# Fitting a nanobody to a response regulator receiver domain

How can a binder cover a water-shy patch of protein while accommodating the charges at its rim? That is the problem at this site on a response regulator receiver domain-containing protein from Sphingomonadaceae, where a helix and a nearby loop display aromatic and aliphatic side chains beside charged ones.

Target sequence: MQGRKNSARGKATVLVVEDELFVRMIAVDAIEDAGYATIEAQDADQALILLEVHDEIDLVFTDIKMPGTIDGLGLALRVRERWPGLPLILTSGHLRQEDATVPASVPFLQKPYRAATLLAELARLLD

Starting nanobody (VHH) sequence: EVQVVESGGGLVQPGGSLRLSCAASGFSLSFSGVYMGWYRQAPGNQHERVAIIKTSGKYEYPDSVKGRFTISRDNAKNTGYLQMNSLKSEDTAVYYCAAAPGDIIGSYYWGQGTQVTVSS

Here is the predicted structure of the unmutated complex.
């Protein structure tokens, strides 16, 4: 694996971070059916490991509430610090968009969300 | 209101076959718009996806079951099926059917599972 993107003409790759298997799988399938590649993580710790190894990741789509050392907001902060310019999308069934803890500048999808809404955000952020 | 019920599990010898059924009811949209999948969990392991049929009609299997398992659906009966052939001891697990509207993520339903045991 190279430390830089090599698929400039290929499909973009989305890191999907979600602890619930079925929710993660359905999101992955919707994203892949739309023509993107995916990499999966169950929590923020695994996601950080994958980001270190996979420089082809073009966007991080993460749940906020997950078990582990840090949650999805913690992940978002780490991504902004270490991979500036890497787009993020947050999702939650627990928090609402108007909650003070949800950053206004980061796209947010309240669960349940329409697949079309996710795909529109991916298209906007990735091209 | 929405229910997903698996059936058809049991004890079978290696090389045998079983057919699992997944009865789904209570969805407000047509069953053809319902995403269905089969998952399994052996003791001490994480859930493994074993078959998916999407609302588009595409189906996918992991290499561990490809060629041996077949997912299908009967939309008139609101029922999905998993035909399992050439069963191996490593296929022993609780098998779960999952169903969700294909256009909404984070709204899904699982059954309670059906045990499949492959033992000589």
């Amino acid at each position: 694996m190279q430390g830089r993107k090599n698929s400039a003409r290929g499909k973009a790759t989305v890191l999907v971070v979600e602890d619930e298997l079925f929710v993660r799988m359905i999101a992955v399938d919707a994203i892949e059916d739309a023509g993107y590649a995916t990499i999966e993580a169950q929590d923020a710790d695994q996601a950080l490991i994958l980001l270190e190894v996979h420089d082809e990741i073009d966007l991080v789509f993460t749940d906020i509430k997950m078990p582990g050392t840090i949650d999805g907001l913690g992940l978002a902060l780490r991504v902004r610090e270490r991979w500036p310019g890497l787009p993020l999308i947050l999702t939650s069934g627990h928090l609402r968009q108007e909650d003070a803890t949800v950053p206004a500048s980061v796209p947010f999808l309240q669960k349940p969300y329409r697949a079309a809404t996710l795909l529109a955000e991916l298209a906007r952020l990735l091209d | 209101e929405v229910q997903v019920v698996e059936s058809g599990g049991g004890l079978v010898q290696p090389g045998g076959s079983l057919r699992l059924s997944c009865a789904a009811s209570g969805f407000s949209l047509s069953f053809s718009g319902v995403y269905m999948g089969w998952y399994r969990q052996a003791p001490g392991n994480q859930h493994e996806r074993v078959a998916i049929i999407k609302t588009s009609g595409k189906y996918e299997y992991p290499d561990s079951v490809k060629g041996r398992f077949t997912i299908s659906r009967d939309n008139a009966k609101n029922t999905g099926y998993l035909q399992m052939n050439s069963l191996k001891s490593e296929d022993t697990a609780v098998y779960y059917c999952a169903a969700a509207p294909g256009d909404i993520i984070g709204s899904y339903y699982w059954g309670q599972g059906t045990q499949v045991t492959v033992s000589s």

All structures and binding outcomes here come from computation, and none has been measured. Residues are numbered sequentially along each chain, without an antibody numbering scheme. Each step mutates the template, meaning the best binder so far, and is compared with it.

## Step 1: I105Y

Should the I105Y variant bind the target worse than the template?

Result: Yes, it is predicted to bind worse. In the binder's CDR3 loop, Ile105 rests against target Ala27, Tyr113 and Ala115, and its backbone hydrogen-bonds to that of Tyr113. Tyrosine keeps the bond but trades Ala27 for target Ile26 and Ala30, suggesting that the ring cannot settle where the smaller, branched side chain does.

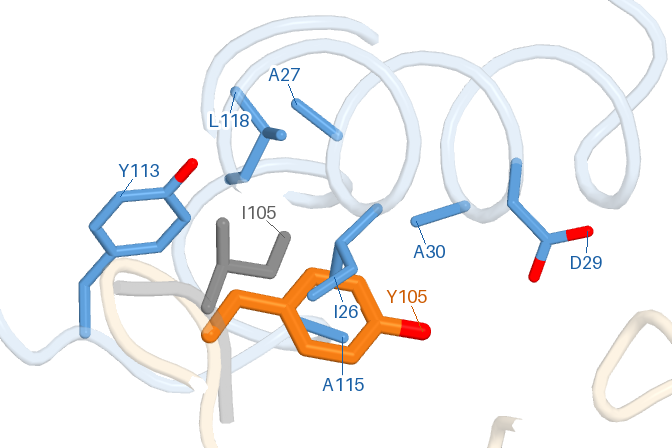
I105Y beside target Ile26, Ala27, Ala30, Tyr113 and Ala115, with the old side chain gray, the new one orange and target residues blue. Dashes in these pictures mark polar contacts in a single prediction; the text goes by what most predictions agree on, which may be fewer bonds.

## Step 2: A100Y/G106W

Would A100Y/G106W make a stronger or a weaker candidate?

Result: Far weaker, by prediction. In the template's CDR3, Ala100 lies against target Phe22, and Gly106 grazes target Val23 and Pro112. The variant cannot be placed reliably, so its contacts are unknown. Large rings may overcrowd these spots, though neither mutation can be blamed alone.

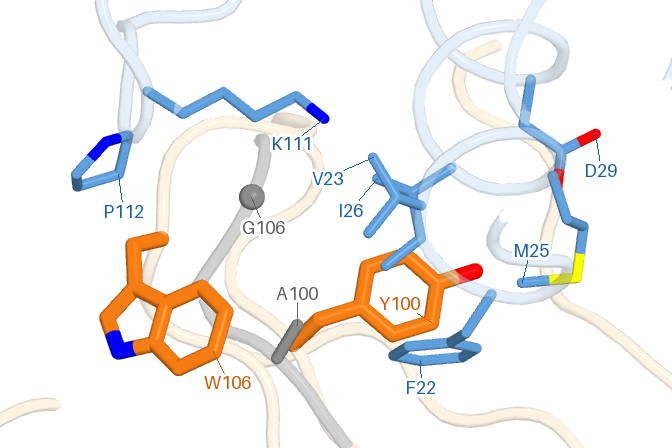
A100Y/G106W laid onto the template's pose, with target Phe22, Val23, Ile26 and Pro112.

## Step 3: D103I/G106I/Y108A

Would you expect D103I/G106I/Y108A to loosen the binder's hold?

Result: Yes, the modelled hold loosens. Binder Asp103 makes a backbone hydrogen bond with target Ala115, while binder Tyr108 hydrogen-bonds to target Glu20 and covers Phe22 and Val23. With these CDR3 mutations, the binding geometry becomes uncertain. Removing the ring and enlarging binder Gly106 are both plausible costs.

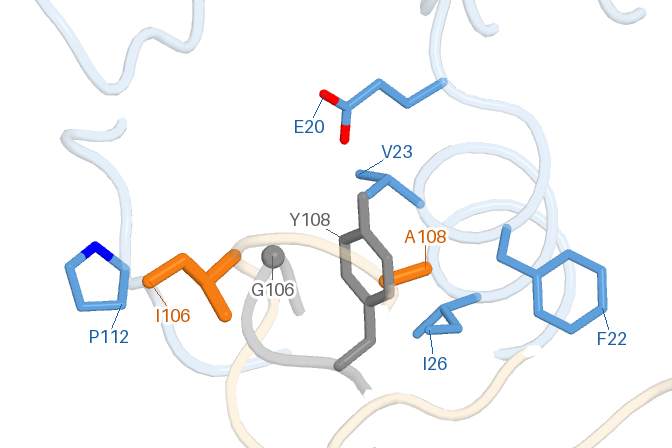
Y108A and G106I with target Glu20, Phe22, Val23 and Pro112.

## Step 4: I105L/G106V

Could I105L/G106V cost the binder some of its grip?

Result: Yes, the predicted grip weakens. These CDR3 neighbours normally lie along target Pro112 and Tyr113, but no dependable arrangement emerges for the variant. Leucine moves a branch point and valine restricts a backbone that glycine leaves flexible, so either might disturb the fit.

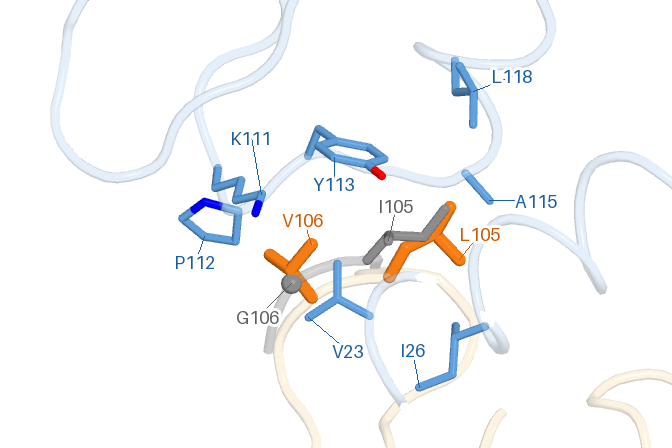
I105L/G106V near target Val23, Pro112, Tyr113 and Ala115.

## Step 5: I105E

Does I105E undermine what the template already does well?

Result: Yes, computed binding suffers. Binder Glu105 retains the backbone bond to target Tyr113 and still touches Tyr113 and Ala115, but loses Ala27. Elsewhere, binder Lys54 gains a salt bridge to target Glu32, and binder Thr55 a hydrogen bond to target Asp29. These apparently cannot repay the cost of putting a charge in nonpolar surroundings.

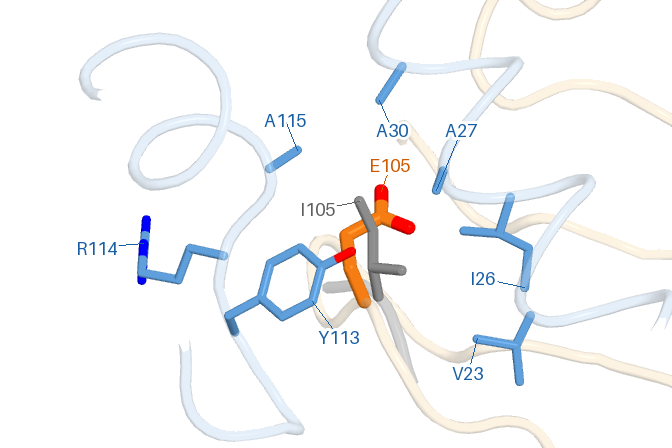
I105E among target Ile26, Ala27, Tyr113 and Ala115.

## Step 6: L29I/M36I

In deciding which design to keep, should we expect L29I/M36I to bind worse than the template?

Result: No, it is predicted to bind far better, and it becomes the template. In the binder's CDR1, position 29 has no lasting target contact before or after, and position 36 goes from none to just brushing target Phe22. Direct contacts therefore do not explain the gain.

The surrounding interface does shift. Binder Arg49 moves its packing from target Met25 to Leu21, binder Ile52 gains target Phe22, and binder Lys54 gains Met25, while binder Tyr39 leaves both Phe22 and Met25. The pair may reshape CDR1 and thereby reseat the nanobody, but their separate shares are unknown.

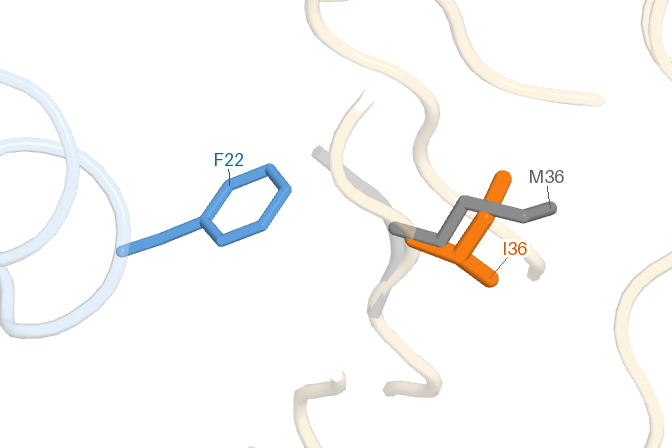
M36I beside target Phe22, with the old binder laid onto the new pose.

## Step 7: G37F/K54V/A100V

Is G37F/K54V/A100V a stronger or a weaker candidate?

Result: Much weaker, the prediction suggests. Binder Gly37 in CDR1 only skims target Phe22, whereas phenylalanine presses on Phe22, Met25 and Ile26. However, valine at CDR2 position 54 gives up lysine's packing on target Met25 and its salt bridge to Asp29. Binder positions 35, 52 and 100 all lose their packing on Phe22, so the new ring may be displacing useful neighbours, though the valines could also contribute.

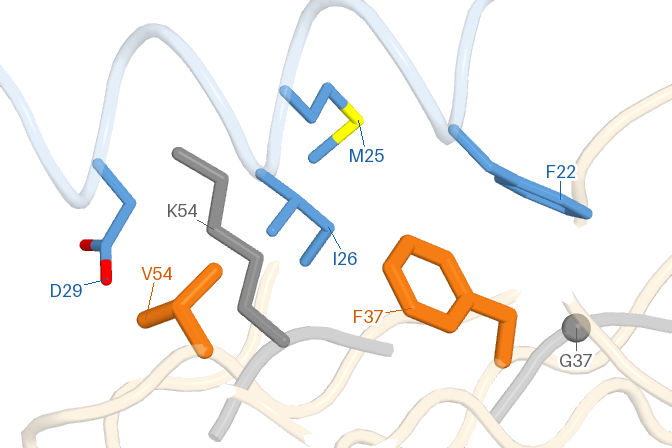
G37F and K54V facing target Phe22, Met25, Ile26 and Asp29.

## Step 8: I105K

Would you expect I105K to loosen the hold on the target?

Result: Yes, the predicted hold loosens greatly. The template's Ile105 nestles among target Ile26, Ala27, Tyr113 and Ala115, while the lysine variant has no trustworthy placement. Together with I105E, this suggests that the pocket disfavors charge of either sign.

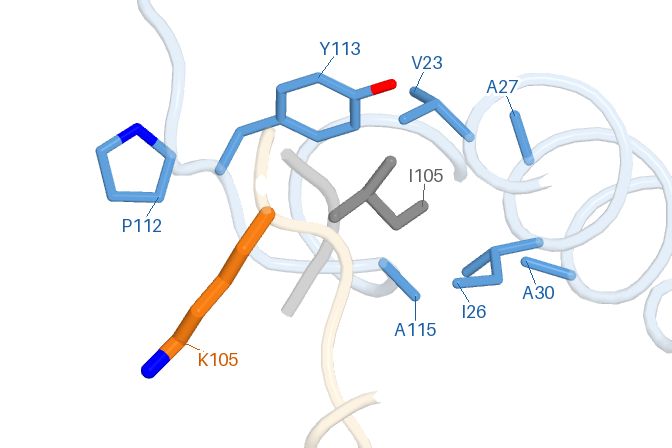
I105K with target Ile26, Ala27, Tyr113 and Ala115.

## Step 9: Y35G/S107I

Could Y35G/S107I cost the binder some grip?

Result: Yes, the computed grip is far looser. Binder Tyr35 in CDR1 lies against target Phe22, Ile26 and Asp29 and hydrogen-bonds to Asp29. Glycine hardly reaches this surface, although binder Thr55 picks up a bond to Asp29. Binder position 107 meets target Pro112 as either serine or isoleucine, making the missing ring the likelier cause.

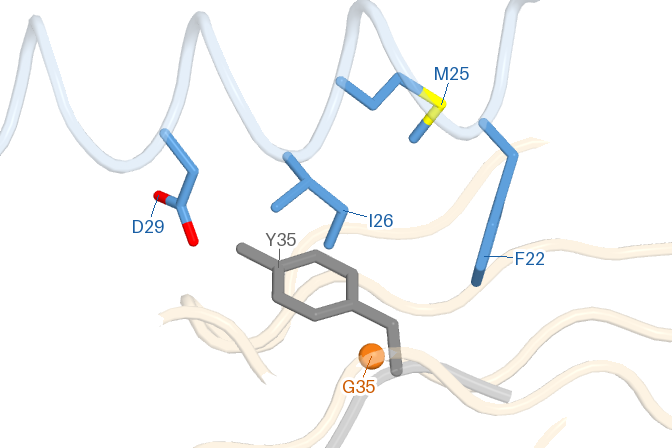
Y35G opposite target Phe22, Met25, Ile26 and Asp29.

## Step 10: I36V/I105M

Does I36V/I105M undermine the template's strengths?

Result: Yes, it is expected to bind worse. Binder Val36 still grazes target Phe22, and binder Met105 keeps isoleucine's partners and backbone bond, so the contacts offer no explanation. Methionine's flexibility or valine's smaller volume could be responsible.

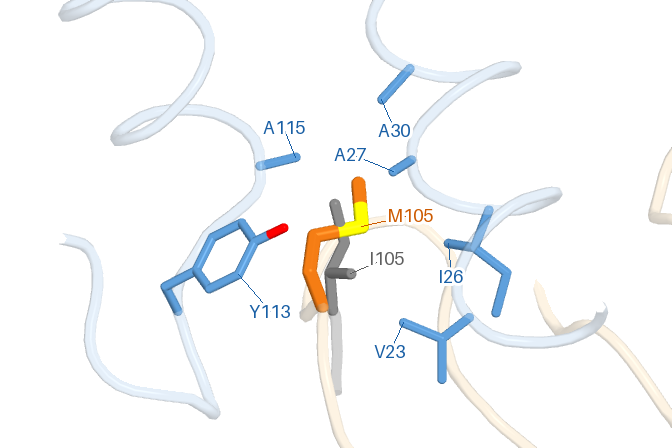
I105M among target Ile26, Ala27, Tyr113 and Ala115.

## Step 11: Y108L

Should the Y108L variant bind worse than the template?

Result: No, predicted binding improves, and Y108L is carried forward. Leucine at this CDR3 position stays against target Phe22 but gives up tyrosine's packing and hydrogen bond with target Glu20. The binder's framework Tyr39 now bonds to Glu20 and returns to Phe22, while binder Glu60 gains target Met25. The smaller side chain may leave room for Tyr39 to take over the polar role.

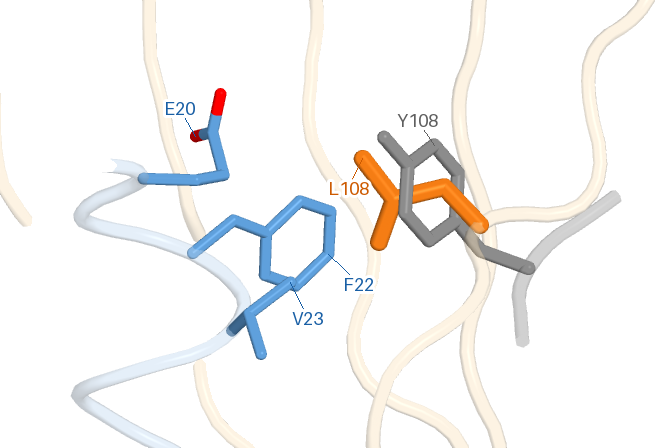
Y108L beside target Glu20, Phe22 and Val23.

## Step 12: K54G/D103V/S107L

Would K54G/D103V/S107L be a stronger or a weaker candidate?

Result: Stronger, as modelled, and all three mutations join the template. Binder Gly54 loses lysine's salt bridge to target Asp29. Binder Val103 loses aspartate's salt bridge to target Arg114 but keeps the backbone bond to Ala115, and binder Leu107 touches target Pro112 more lightly than serine does.

Binder Tyr35 gains target Met25, while binder Glu60, Ala98 and Ile105 lose target Met25, Phe22 and Ile26, respectively. Contacts alone do not account for the improvement. Exposed salt bridges often contribute little because water competes for the charges, which may explain why these can be spared.

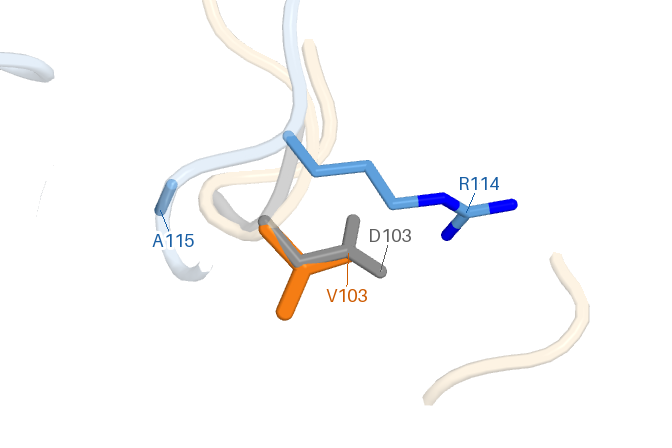
D103V next to target Arg114 and Ala115.

## Step 13: Y35D/L107Y

Would you expect Y35D/L107Y to loosen the binder's hold?

Result: Yes, the modelled hold loosens sharply. Binder Asp35 still meets target Phe22 and Ile26, but loses Met25 and replaces the hydrogen bond to target Asp29 with a nearby negative charge. Binder Tyr107 sits more firmly on target Pro112, and other contacts appear, including a salt bridge from binder Lys58 to target Glu32. Repulsion and the lost ring at position 35 probably outweigh these additions.

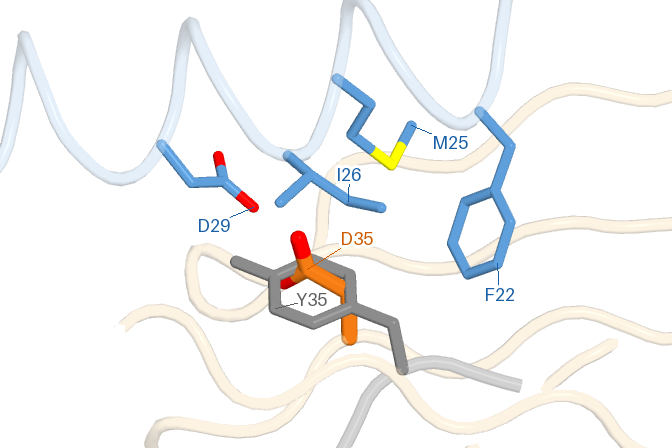
Y35D facing target Phe22, Met25, Ile26 and Asp29.

## Step 14: V103E

Could V103E cost the binder some of its grip?

Result: No, the predicted grip stays about the same, and the template keeps Val103. Both residues hydrogen-bond to target Ala115 through the backbone, which likely explains why a charged side chain can replace a nonpolar one here.

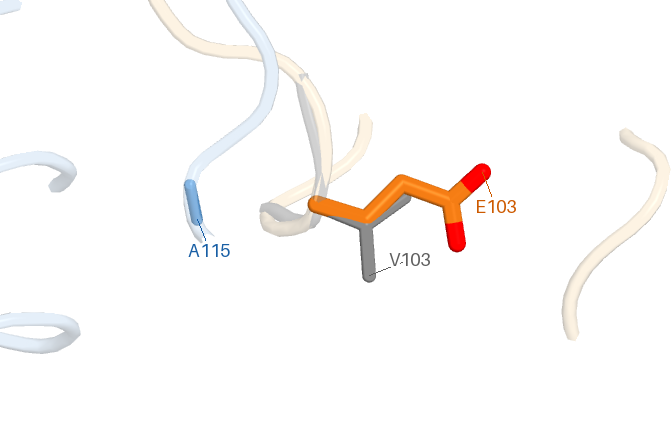
V103E beside target Ala115.

## Step 15: S30P/Y59T/E60D

Does S30P/Y59T/E60D undermine what the template does well?

Result: No, it keeps pace in the prediction, and the template stays as it is. Binder positions 30 in CDR1 and 59 in CDR2 make no persistent target contact in either form. Binder Asp60 keeps glutamate's charge and its contact with target Leu21, so the target probably sees little difference.

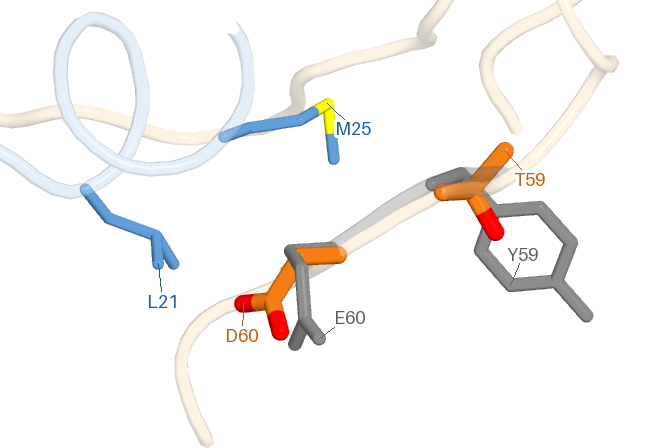
E60D and Y59T with target Leu21 and Met25.

## Step 16: Y35M

Should the Y35M variant bind the target worse than the template?

Result: Yes, its computed binding is worse. Binder Met35 covers target Phe22, Met25 and Ile26, but loses both the packing and the hydrogen bond with Asp29. Binder Tyr39 also leaves Phe22. New contacts from binder Lys58 to target Glu32 and from binder Ile105 to target Ile26 do not compensate. Nonpolar bulk alone seems a poor substitute for a rigid ring tipped with a hydroxyl.

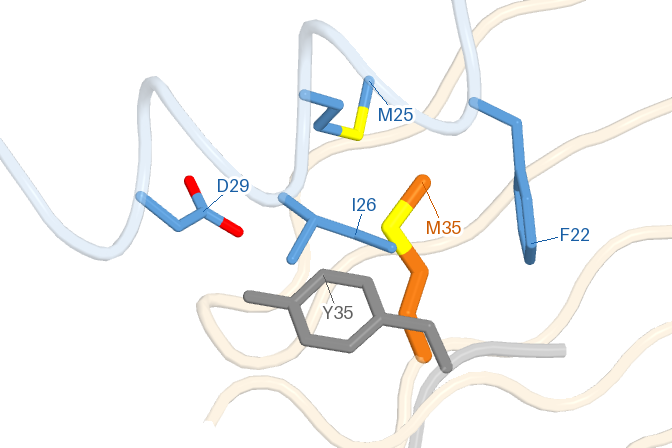
Y35M against target Phe22, Met25, Ile26 and Asp29.

## The overall best design

The template from step 12, carrying L29I/M36I/K54G/D103V/S107L/Y108L, is the best of the series. It is predicted to bind far better than the start, and its interface is modelled with confidence.

Final sequence: EVQVVESGGGLVQPGGSLRLSCAASGFSISFSGVYIGWYRQAPGNQHERVAIIGTSGKYEYPDSVKGRFTISRDNAKNTGYLQMNSLKSEDTAVYYCAAAPGVIIGLLYWGQGTQVTVSS

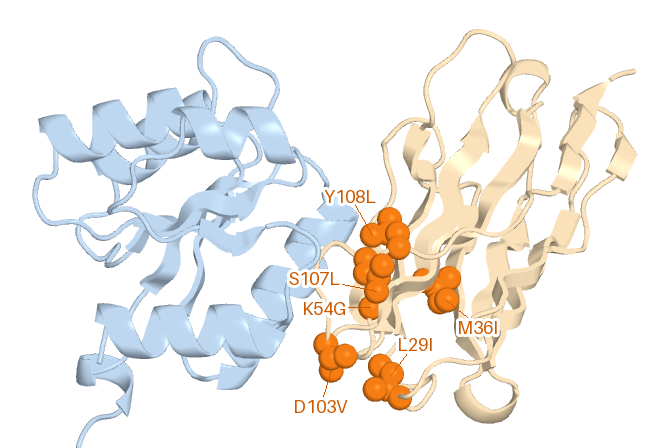
The whole final complex, with the target pale blue, the binder pale orange and side chains that differ from the start as orange spheres.

## What this target wants from a binder

The predictions favor a nonpolar surround for target Phe22, supplied by binder Tyr35, Tyr39, Ile52, Ala100 and Leu108. Tyrosine suits position 35, apparently because it spans the hydrophobic helix face and also bonds to target Asp29, which binder Lys58 pairs with too. At position 108, leucine is favored over tyrosine.

Along the target's loop, they favor backbone hydrogen bonds from binder positions 103 and 105 to target Ala115 and Tyr113, with binder Ile104 against target Pro112. Position 103 accepts valine or glutamate, whereas position 105 does best with isoleucine. The binder's Ile29 and Ile36 are favored as a pair despite little direct contact.

The predictions argue against charge or a tyrosine ring at binder position 105, and against replacing Tyr35, particularly with an acid beside target Asp29. Every variant that enlarges binder Gly37, Ala100 or Gly106 also fares worse, always alongside other mutations, so keeping those residues small is the cautious choice.